# Fitting a nanobody to the helices and loops of Repressor

How do you cover exposed hydrophobic side chains without stranding the polar groups around them? That is the problem on this face of the target, Repressor, where phenylalanine, leucine and valine lie among asparagines and charges of both signs. The binder is a 112-residue nanobody, numbered sequentially like the target rather than by an antibody scheme.

Target sequence: MEPNILKAKIIQNGFNTRNFVKLLSESGASMNTATFYRKLNGTSEFTQTEISVIAKVLDLNPTDIMDIFFTANVS

Starting binder: EVQLVESGGGLVQAGGSLRLSCVASGIIVSSTPMAWYRQPPGNERDWVATIGLINTIYADSVKGRFTVSRDNAKNTLYLQMNSLEPEDTATYYCWDMNNDIWGQGTLVTVSS

Structure prediction before any mutation:
């Protein structure tokens, strides 16, 4: 996945990581900040439910979803 | 101290309209990301809309019927609700995401 694109979308909507994680948790994708960073860094993967909630609350189009979550990344 | 006070709730017939207000103190609404949530009786809190600094994003169930706006002179966030349905019956809350502050809620009852 592409963590920098996701971070950019979060910032564009006026969030920081902490309040975004609270938004996810209040919207059906419960997680804490540590879990969010592990998934962002690729240590674990976002579930289908989590991707769906993220896409909903950020109003991501299908291209954004593909670019963020389904693109191979080399760090 | 941050305070949020919702008002404007009440009883309305299906198909009707209602405008909710969230008056803020201790923050500046125009520079604070905020959200509207609702809690139907006996159910969990549901996301309604997120009001960012640039965008407003709506839940699919309310898109096209609900509109968020700000009045910066009054430091107030509004939720205009049109074409109300009985499923919209809930206590509506505004939320300051940065400070994790919720209002007390205002009850909306939509009769069939």
């Amino acid at each position: 996945m592409e963590p920098n694109i996701l971070k950019a979308k979060i910032i564009q909507n006026g969030f920081n990581t902490r309040n975004f994680v609270k938004l996810l948790s209040e919207s059906g994708a419960s997680m804490n900040t540590a879990t969010f960073y592990r998934k962002l860094n690729g240590t674990s993967e976002f579930t289908q439910t989590e991707i769906s909630v993220i896409a909903k609350v950020l109003d991501l189009n299908p291209t954004d979803i593909m670019d963020i979550f389904f693109t191979a990344n080399v760090s | 101290e941050v305070q949020l006070v919702e008002s404007g709730g009440g009883l309305v017939q299906a198909g009707g309209s209602l405008r909710l207000s969230c008056v803020a103190s201790g923050i500046i609404v125009s520079s604070t990301p905020m959200a509207w949530y609702r809690q139907p009786p006996g159910n969990e809190r549901d996301w309604v809309a997120t009001i960012g600094l640039i965008n407003t994003i709506y839940a699919d169930s309310v898109k096209g019927r609900f509109t968020v706006s700000r009045d910066n002179a009054k430091n107030t966030l509004y939720l205009q609700m049109n074409s109300l349905e009985p499923e919209d019956t809930a206590t509506y809350y505004c939320w300051d995401m940065n400070n994790d502050i919720w209002g007390q809620g205002t009850l909306v009852t939509v009769s069939s």

All structures and outcomes here are computed predictions, unverified by experiment. Each variant is built on the best design so far, the incumbent, and compared with it.

## 1. Positions 33 and 100

For glutamine in place of Pro33 and tryptophan in place of Asp100, the model predicts impaired binding. In the incumbent, CDR1's Pro33 rests on target Gly14 and Phe15, and CDR3's Asp100 forms a salt bridge with target Lys22. The variant has no reliable pose, but tryptophan cannot supply that charge.

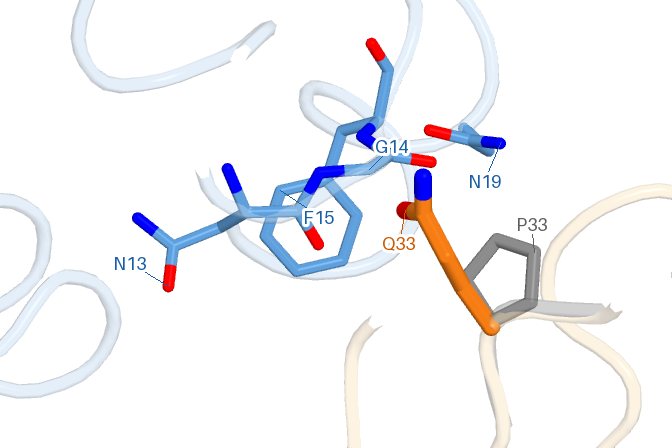
Glutamine in place of Pro33, overlaid on the earlier pose near target Gly14 and Phe15 (old side chain gray, new orange, target blue). Each close-up shows one of several predicted models, with close polar atoms joined by dashes; a bond that most other predictions lack is treated as absent in the text.

## 2. Positions 52 and 97

With leucine in place of Gly52 and valine in place of Met97, the binder is expected to bind more loosely. CDR2's Gly52 only grazes target Asn13, while CDR3's Met97 lies against target Phe15, Asn19 and Leu23. The model cannot place this variant confidently, and either mutation could be responsible.

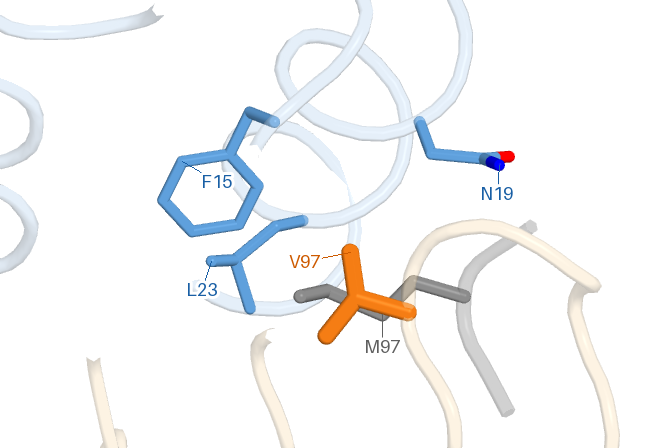
Valine in place of Met97, with target Phe15, Asn19 and Leu23.

## 3. Positions 52 and 98

Judged against the incumbent, tyrosine in place of Gly52 with glutamate in place of Asn98 gives a looser predicted hold. No dependable pose emerges. The ring may crowd target Asn13, and glutamate may not reproduce the hydrogen bond from CDR3's Asn98 to target Asn19.

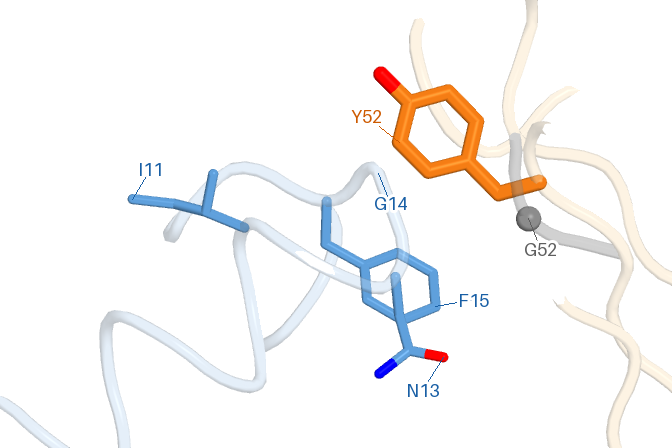
Tyrosine in place of Gly52, overlaid on the earlier pose near target Asn13 and Phe15.

## 4. Positions 52 and 100

Alanine in place of Gly52 with glutamate in place of Asp100 is likely beneficial for binding. Alanine's methyl group packs against target Asn13 and Phe15, and the longer acid pairs with target Arg18 instead of Lys22.

The pose shifts too. In the binder's framework, Tyr37 moves its hydrogen bond from target Ser27 to Glu26, and Trp47 leaves target Lys56 and Val57 for Leu23 and Glu26. The mutations share the credit, and both carry forward.

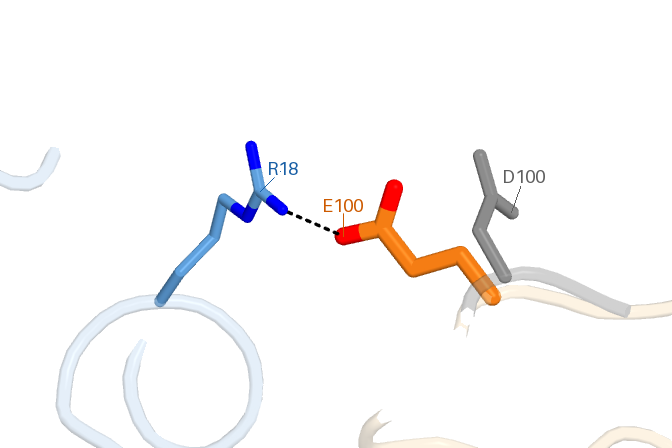
Glutamate in place of Asp100 beside target Arg18, with the old binder overlaid on the new pose.

## 5. Positions 52 and 97

Take methionine in place of Ala52 and histidine in place of Met97. Predicted binding suffers badly. Ala52 already touches target Asn13 and Phe15, and Met97 packs against target Phe15 and Asn19. The variant's pose is uncertain, but another failure with a large residue at 52 suggests little room there.

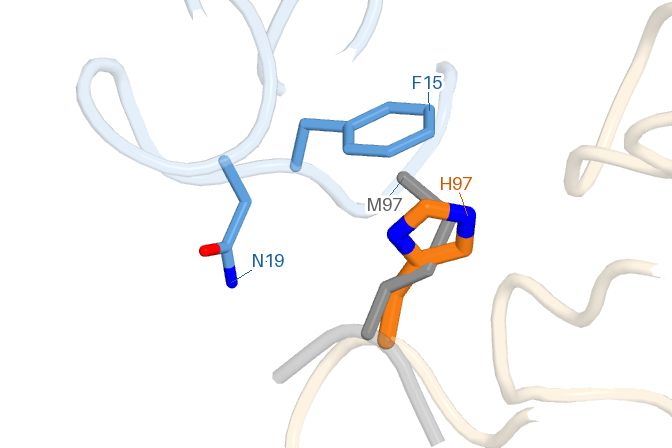
Histidine in place of Met97, with target Phe15 and Asn19.

## 6. Position 50

Leucine in place of Thr50 is classed by the model as strongly affinity-reducing. CDR2's Thr50 sits against target Leu23, which might seem to invite a greasier partner, yet this mutation alone leaves no credible pose. Fit probably matters more than hydrophobicity here.

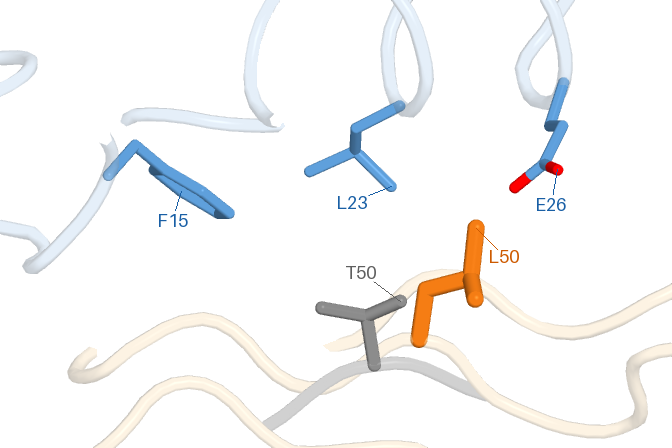
Leucine in place of Thr50, with target Phe15, Leu23 and Glu26.

## 7. Positions 50 and 57

The prediction for isoleucine in place of Thr50 and glutamine in place of Ile57 is severely impaired binding, with no trustworthy pose. Isoleucine keeps threonine's branching but adds bulk beside target Leu23. Glutamine puts a polar group where CDR2's Ile57 meets the target's Val57. Either could hurt.

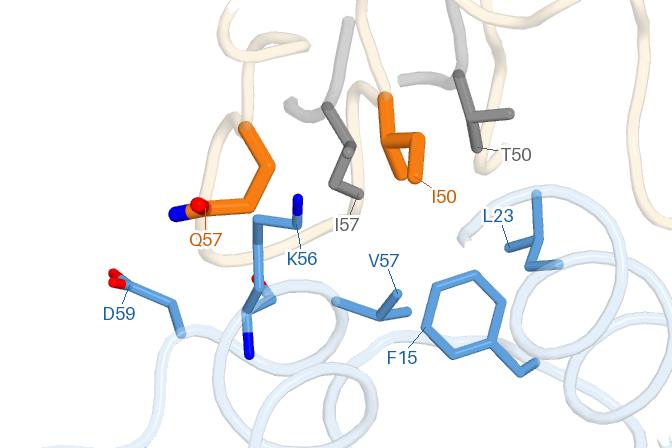
Isoleucine in place of Thr50 and glutamine in place of Ile57, with target Leu23 and Val57.

## 8. Positions 53 and 97

Once glycine is in place of Leu53 and tyrosine in place of Met97, modelled binding loosens. CDR2's Leu53 packs against target Asn13 and Gly14 and shares a backbone hydrogen bond with Asn13. Glycine removes the packing side chain, and tyrosine may crowd target Asn19, though the pose is too uncertain to tell.

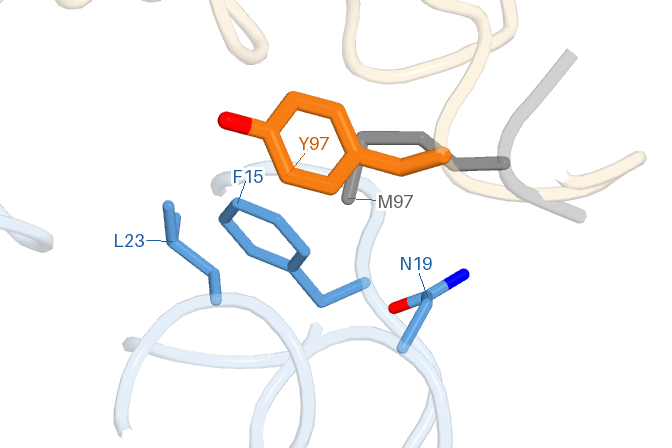
Tyrosine in place of Met97, with target Phe15, Asn19 and Leu23.

## 9. Positions 57 and 100

Against the incumbent, valine in place of Ile57 with aspartate in place of Glu100 has a looser computed hold. The new valine touches target Asp59 instead of Val57, and the shorter acid returns from target Arg18 to Lys22. The binder's Tyr37 and Trp47 also regain their starting partners. Since Ala52 is still present, alanine alone seems insufficient to hold the newer pose.

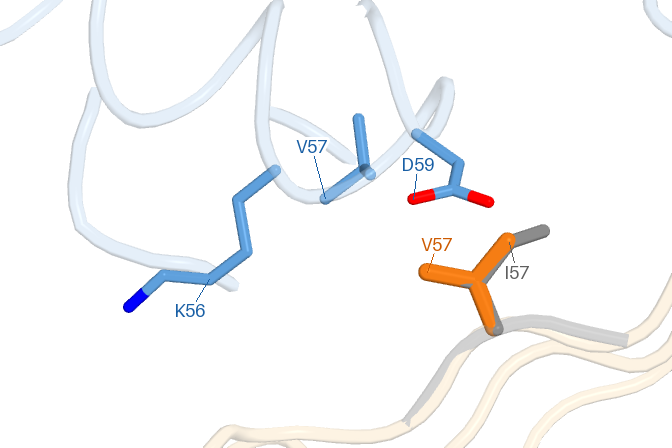
Valine in place of Ile57 near target Val57 and Asp59, with the old binder overlaid on the new pose.

## 10. Positions 33 and 95

Valine in place of Pro33 with tyrosine in place of Trp95 is likely to benefit binding. Valine covers target Gly14 and Phe15 as proline does, and CDR3's Tyr95, like the tryptophan, only brushes target Lys22. Binder Met97 loses target Phe15, and Asn98 loses its bond to target Asn19, so the contacts don't explain the gain. Both mutations stay.

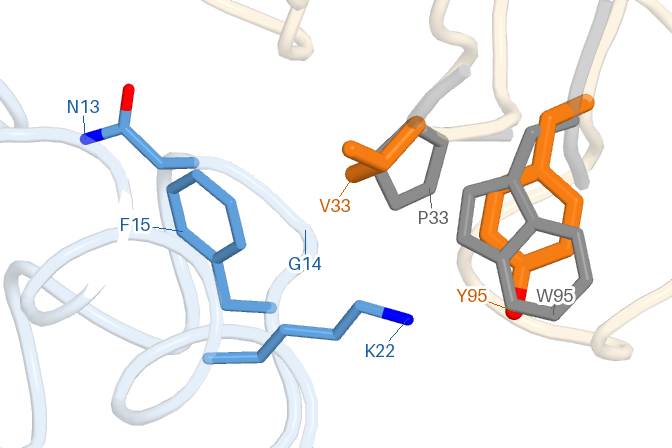
Valine in place of Pro33 and tyrosine in place of Trp95, with target Gly14, Phe15 and Lys22.

## 11. Positions 53 and 55

Consider methionine in place of Leu53 and glutamine in place of Asn55. The pair hurts predicted binding. Methionine keeps the backbone bond to target Asn13 but loses Gly14. CDR2's Asn55 hydrogen-bonds to the backbone of target Lys56 and Val57, whereas the longer glutamine reaches only Lys56. At target Asn19, binder Asn98 regains a bond while Met97 loses one.

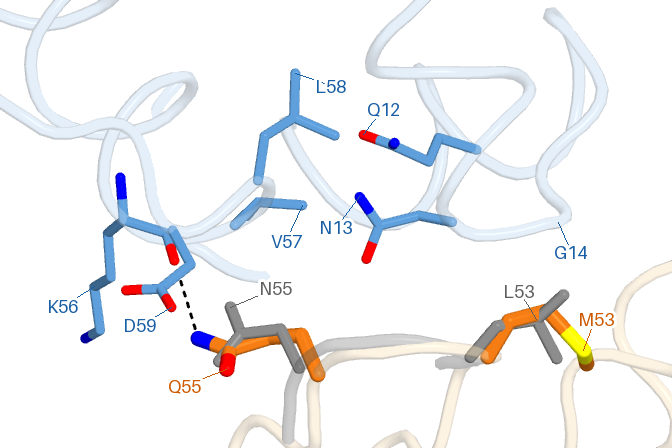
Methionine in place of Leu53 and glutamine in place of Asn55, with target Asn13, Gly14, Lys56 and Val57.

## 12. Positions 50 and 57

Tryptophan in place of Thr50 with aspartate in place of Ile57 falls in the strongly affinity-reducing class of predictions. No convincing pose is found. The indole is probably too large beside target Leu23, and aspartate substitutes a charge for the hydrophobic contact with target Val57.

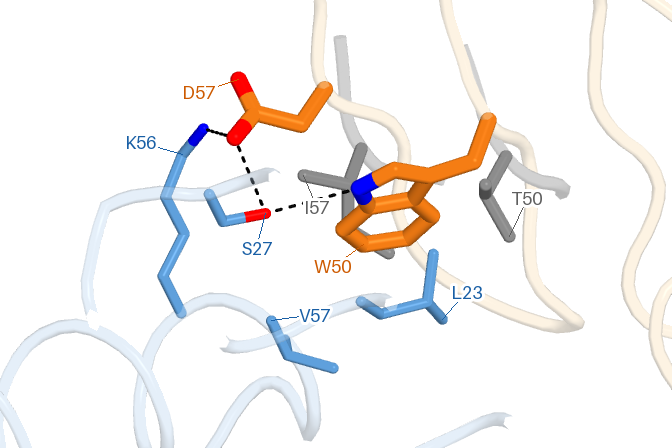
Tryptophan in place of Thr50 and aspartate in place of Ile57, with target Leu23 and Val57.

## 13. Position 97

For aspartate in place of Met97, the model predicts improved binding. Methionine by now only packs against target Asn19 and bonds to it through the backbone. Aspartate keeps those contacts and adds a backbone bond to target Arg18 and salt bridges with Arg18 and Lys22. Binder Tyr95 also gains a hydrogen bond to Lys22. A short polar residue appears to suit this basic patch, and Asp97 joins the incumbent.

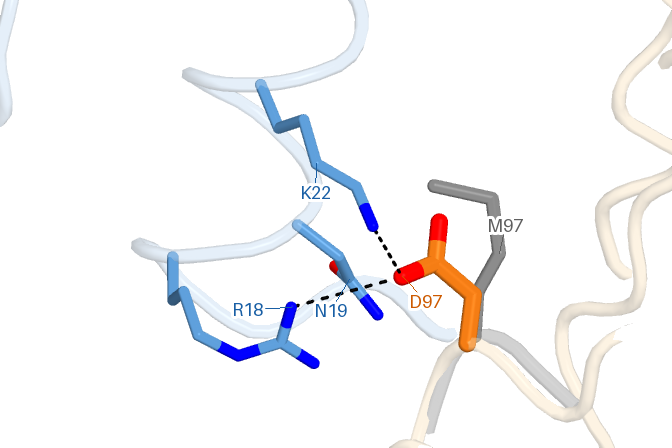
Aspartate in place of Met97, with target Arg18, Asn19 and Lys22.

## 14. Positions 54 and 55

With leucine in place of Ile54 and arginine in place of Asn55, the binder is predicted to bind much more loosely. Leucine packs against target Gln12 and Asn13, which CDR2's Ile54 only skims. Arginine keeps the backbone bonds to target Lys56 and Val57, touches Leu58 and forms a salt bridge with Asp59. These contacts look favorable and leave the loss unexplained.

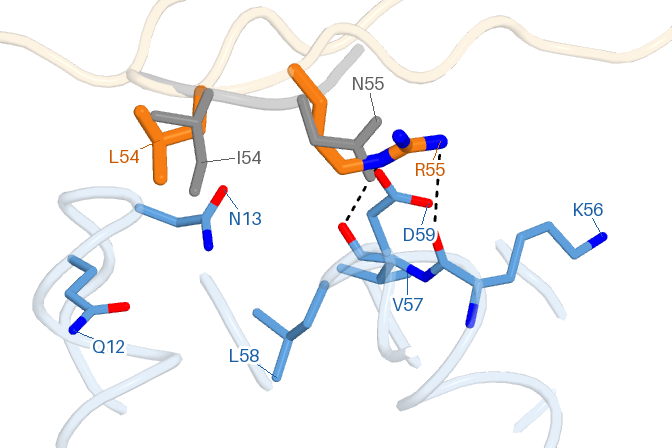
Leucine in place of Ile54 and arginine in place of Asn55, with target Gln12, Asn13 and Asp59.

## 15. Positions 53 and 54

Compared with the incumbent, threonine in place of Leu53 with glutamine in place of Ile54 has a looser modelled hold. Threonine adds hydrogen bonds to the backbone of target Gln12 and Asn13 but gives up Gly14, and glutamine remains as marginal as isoleucine. Binder Tyr95 also loses its bond to target Lys22. Both this threonine and the earlier methionine uncover Gly14, hinting that leucine's packing matters.

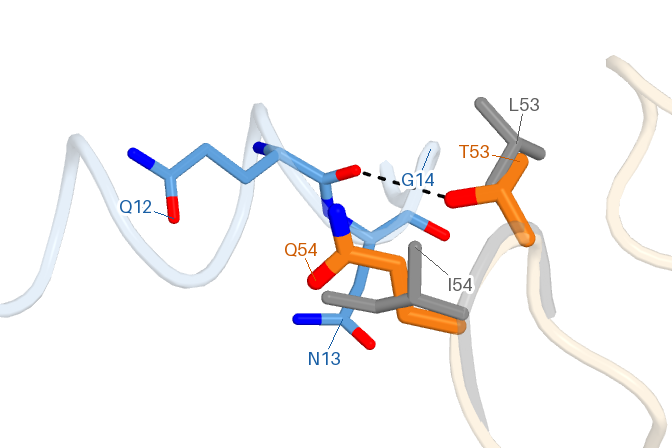
Threonine in place of Leu53 and glutamine in place of Ile54, with target Gln12, Asn13 and Gly14.

## 16. Positions 54 and 97

Leucine in place of Ile54 with serine in place of Asp97 is likely beneficial for binding. Leucine again packs against target Gln12 and Asn13. Serine hydrogen-bonds to target Asn19 through both side chain and backbone, although aspartate's salt bridges disappear, as does Tyr95's bond to target Lys22.

Both mutations are kept, and neither can be credited alone. Leucine's presence here does make arginine the likelier culprit in variant 14.

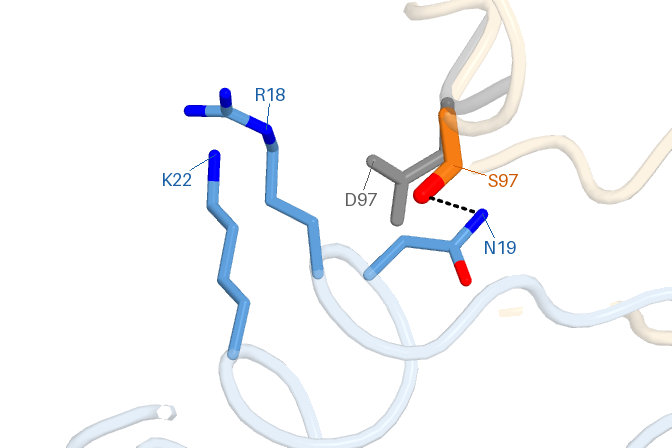
Serine in place of Asp97, with target Arg18, Asn19 and Lys22.

## 17. Positions 33 and 98

Now for threonine in place of Val33 and serine in place of Asn98. Together they badly hurt predicted binding, leaving the pose unresolved. Threonine brings a hydroxyl to valine's contact with target Gly14 and Phe15. Serine may be too short for the bond Asn98 now makes to the backbone of target Gly14.

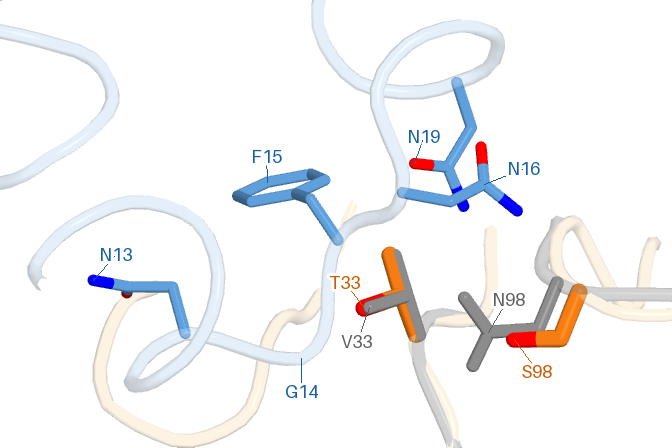
Threonine in place of Val33 and serine in place of Asn98, overlaid on the earlier pose near target Gly14, Phe15 and Asn19.

## 18. Positions 33 and 100

Proline in place of Val33 with aspartate in place of Glu100 is computed to be strongly affinity-reducing. Proline still covers target Gly14 and Phe15, but aspartate scarcely reaches target Arg18. The lost salt bridge is a plausible cause, and new contacts with target Phe15 and Asn19 elsewhere do not compensate.

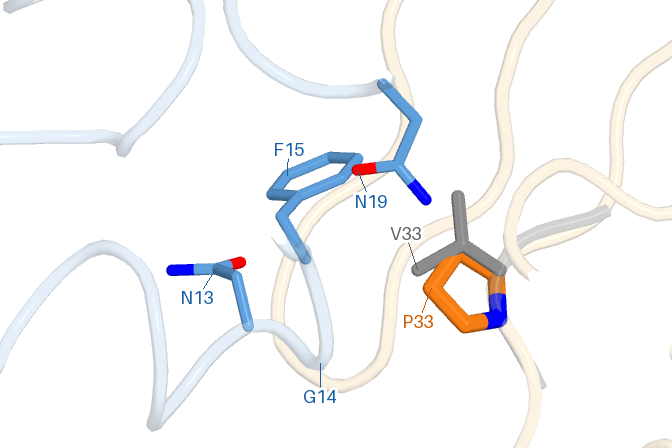
Proline in place of Val33, with target Gly14 and Phe15.

## What this target wants

The best design is variant 16, carrying Val33, Ala52, Leu54, Tyr95, Ser97 and Glu100. It is predicted to bind far better than the start, with a confidently modelled interface.

Final binder: EVQLVESGGGLVQAGGSLRLSCVASGIIVSSTVMAWYRQPPGNERDWVATIALLNTIYADSVKGRFTVSRDNAKNTLYLQMNSLEPEDTATYYCYDSNNEIWGQGTLVTVSS

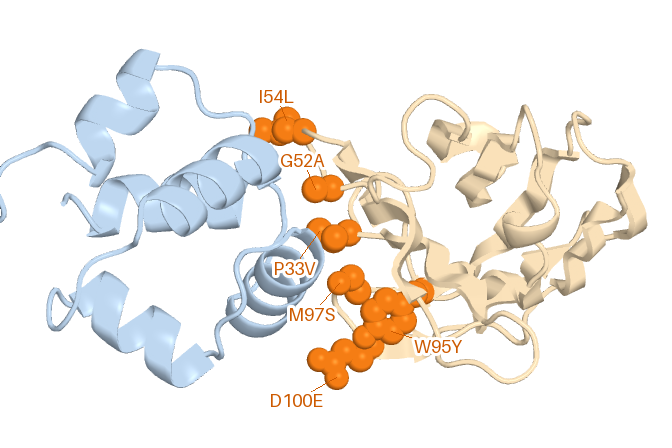
The final complex, with the target pale blue, the binder pale orange and side chains that differ from the start as orange spheres.

The predictions favor compact, nonpolar cover for the target's Gln12 to Phe15 stretch: valine at 33, alanine at 52 and leucines at 53 and 54. Binder Thr50 and Trp47 meet target Leu23, Tyr37 bonds to target Glu26, and Ile57 covers target Val57.

Among polar contacts, reach seems decisive. The model prefers asparagines at 55 and 98 for the target's backbone, a short polar residue at 97 for target Asn19, and glutamate at 100 for target Arg18.

It disfavors anything larger than threonine at 50 or alanine at 52, polar residues at 33 or 57, longer ones at 55, and a shortened acid at 100, though most of that evidence comes from paired mutations. An extra salt bridge alone is no assurance of better predicted binding.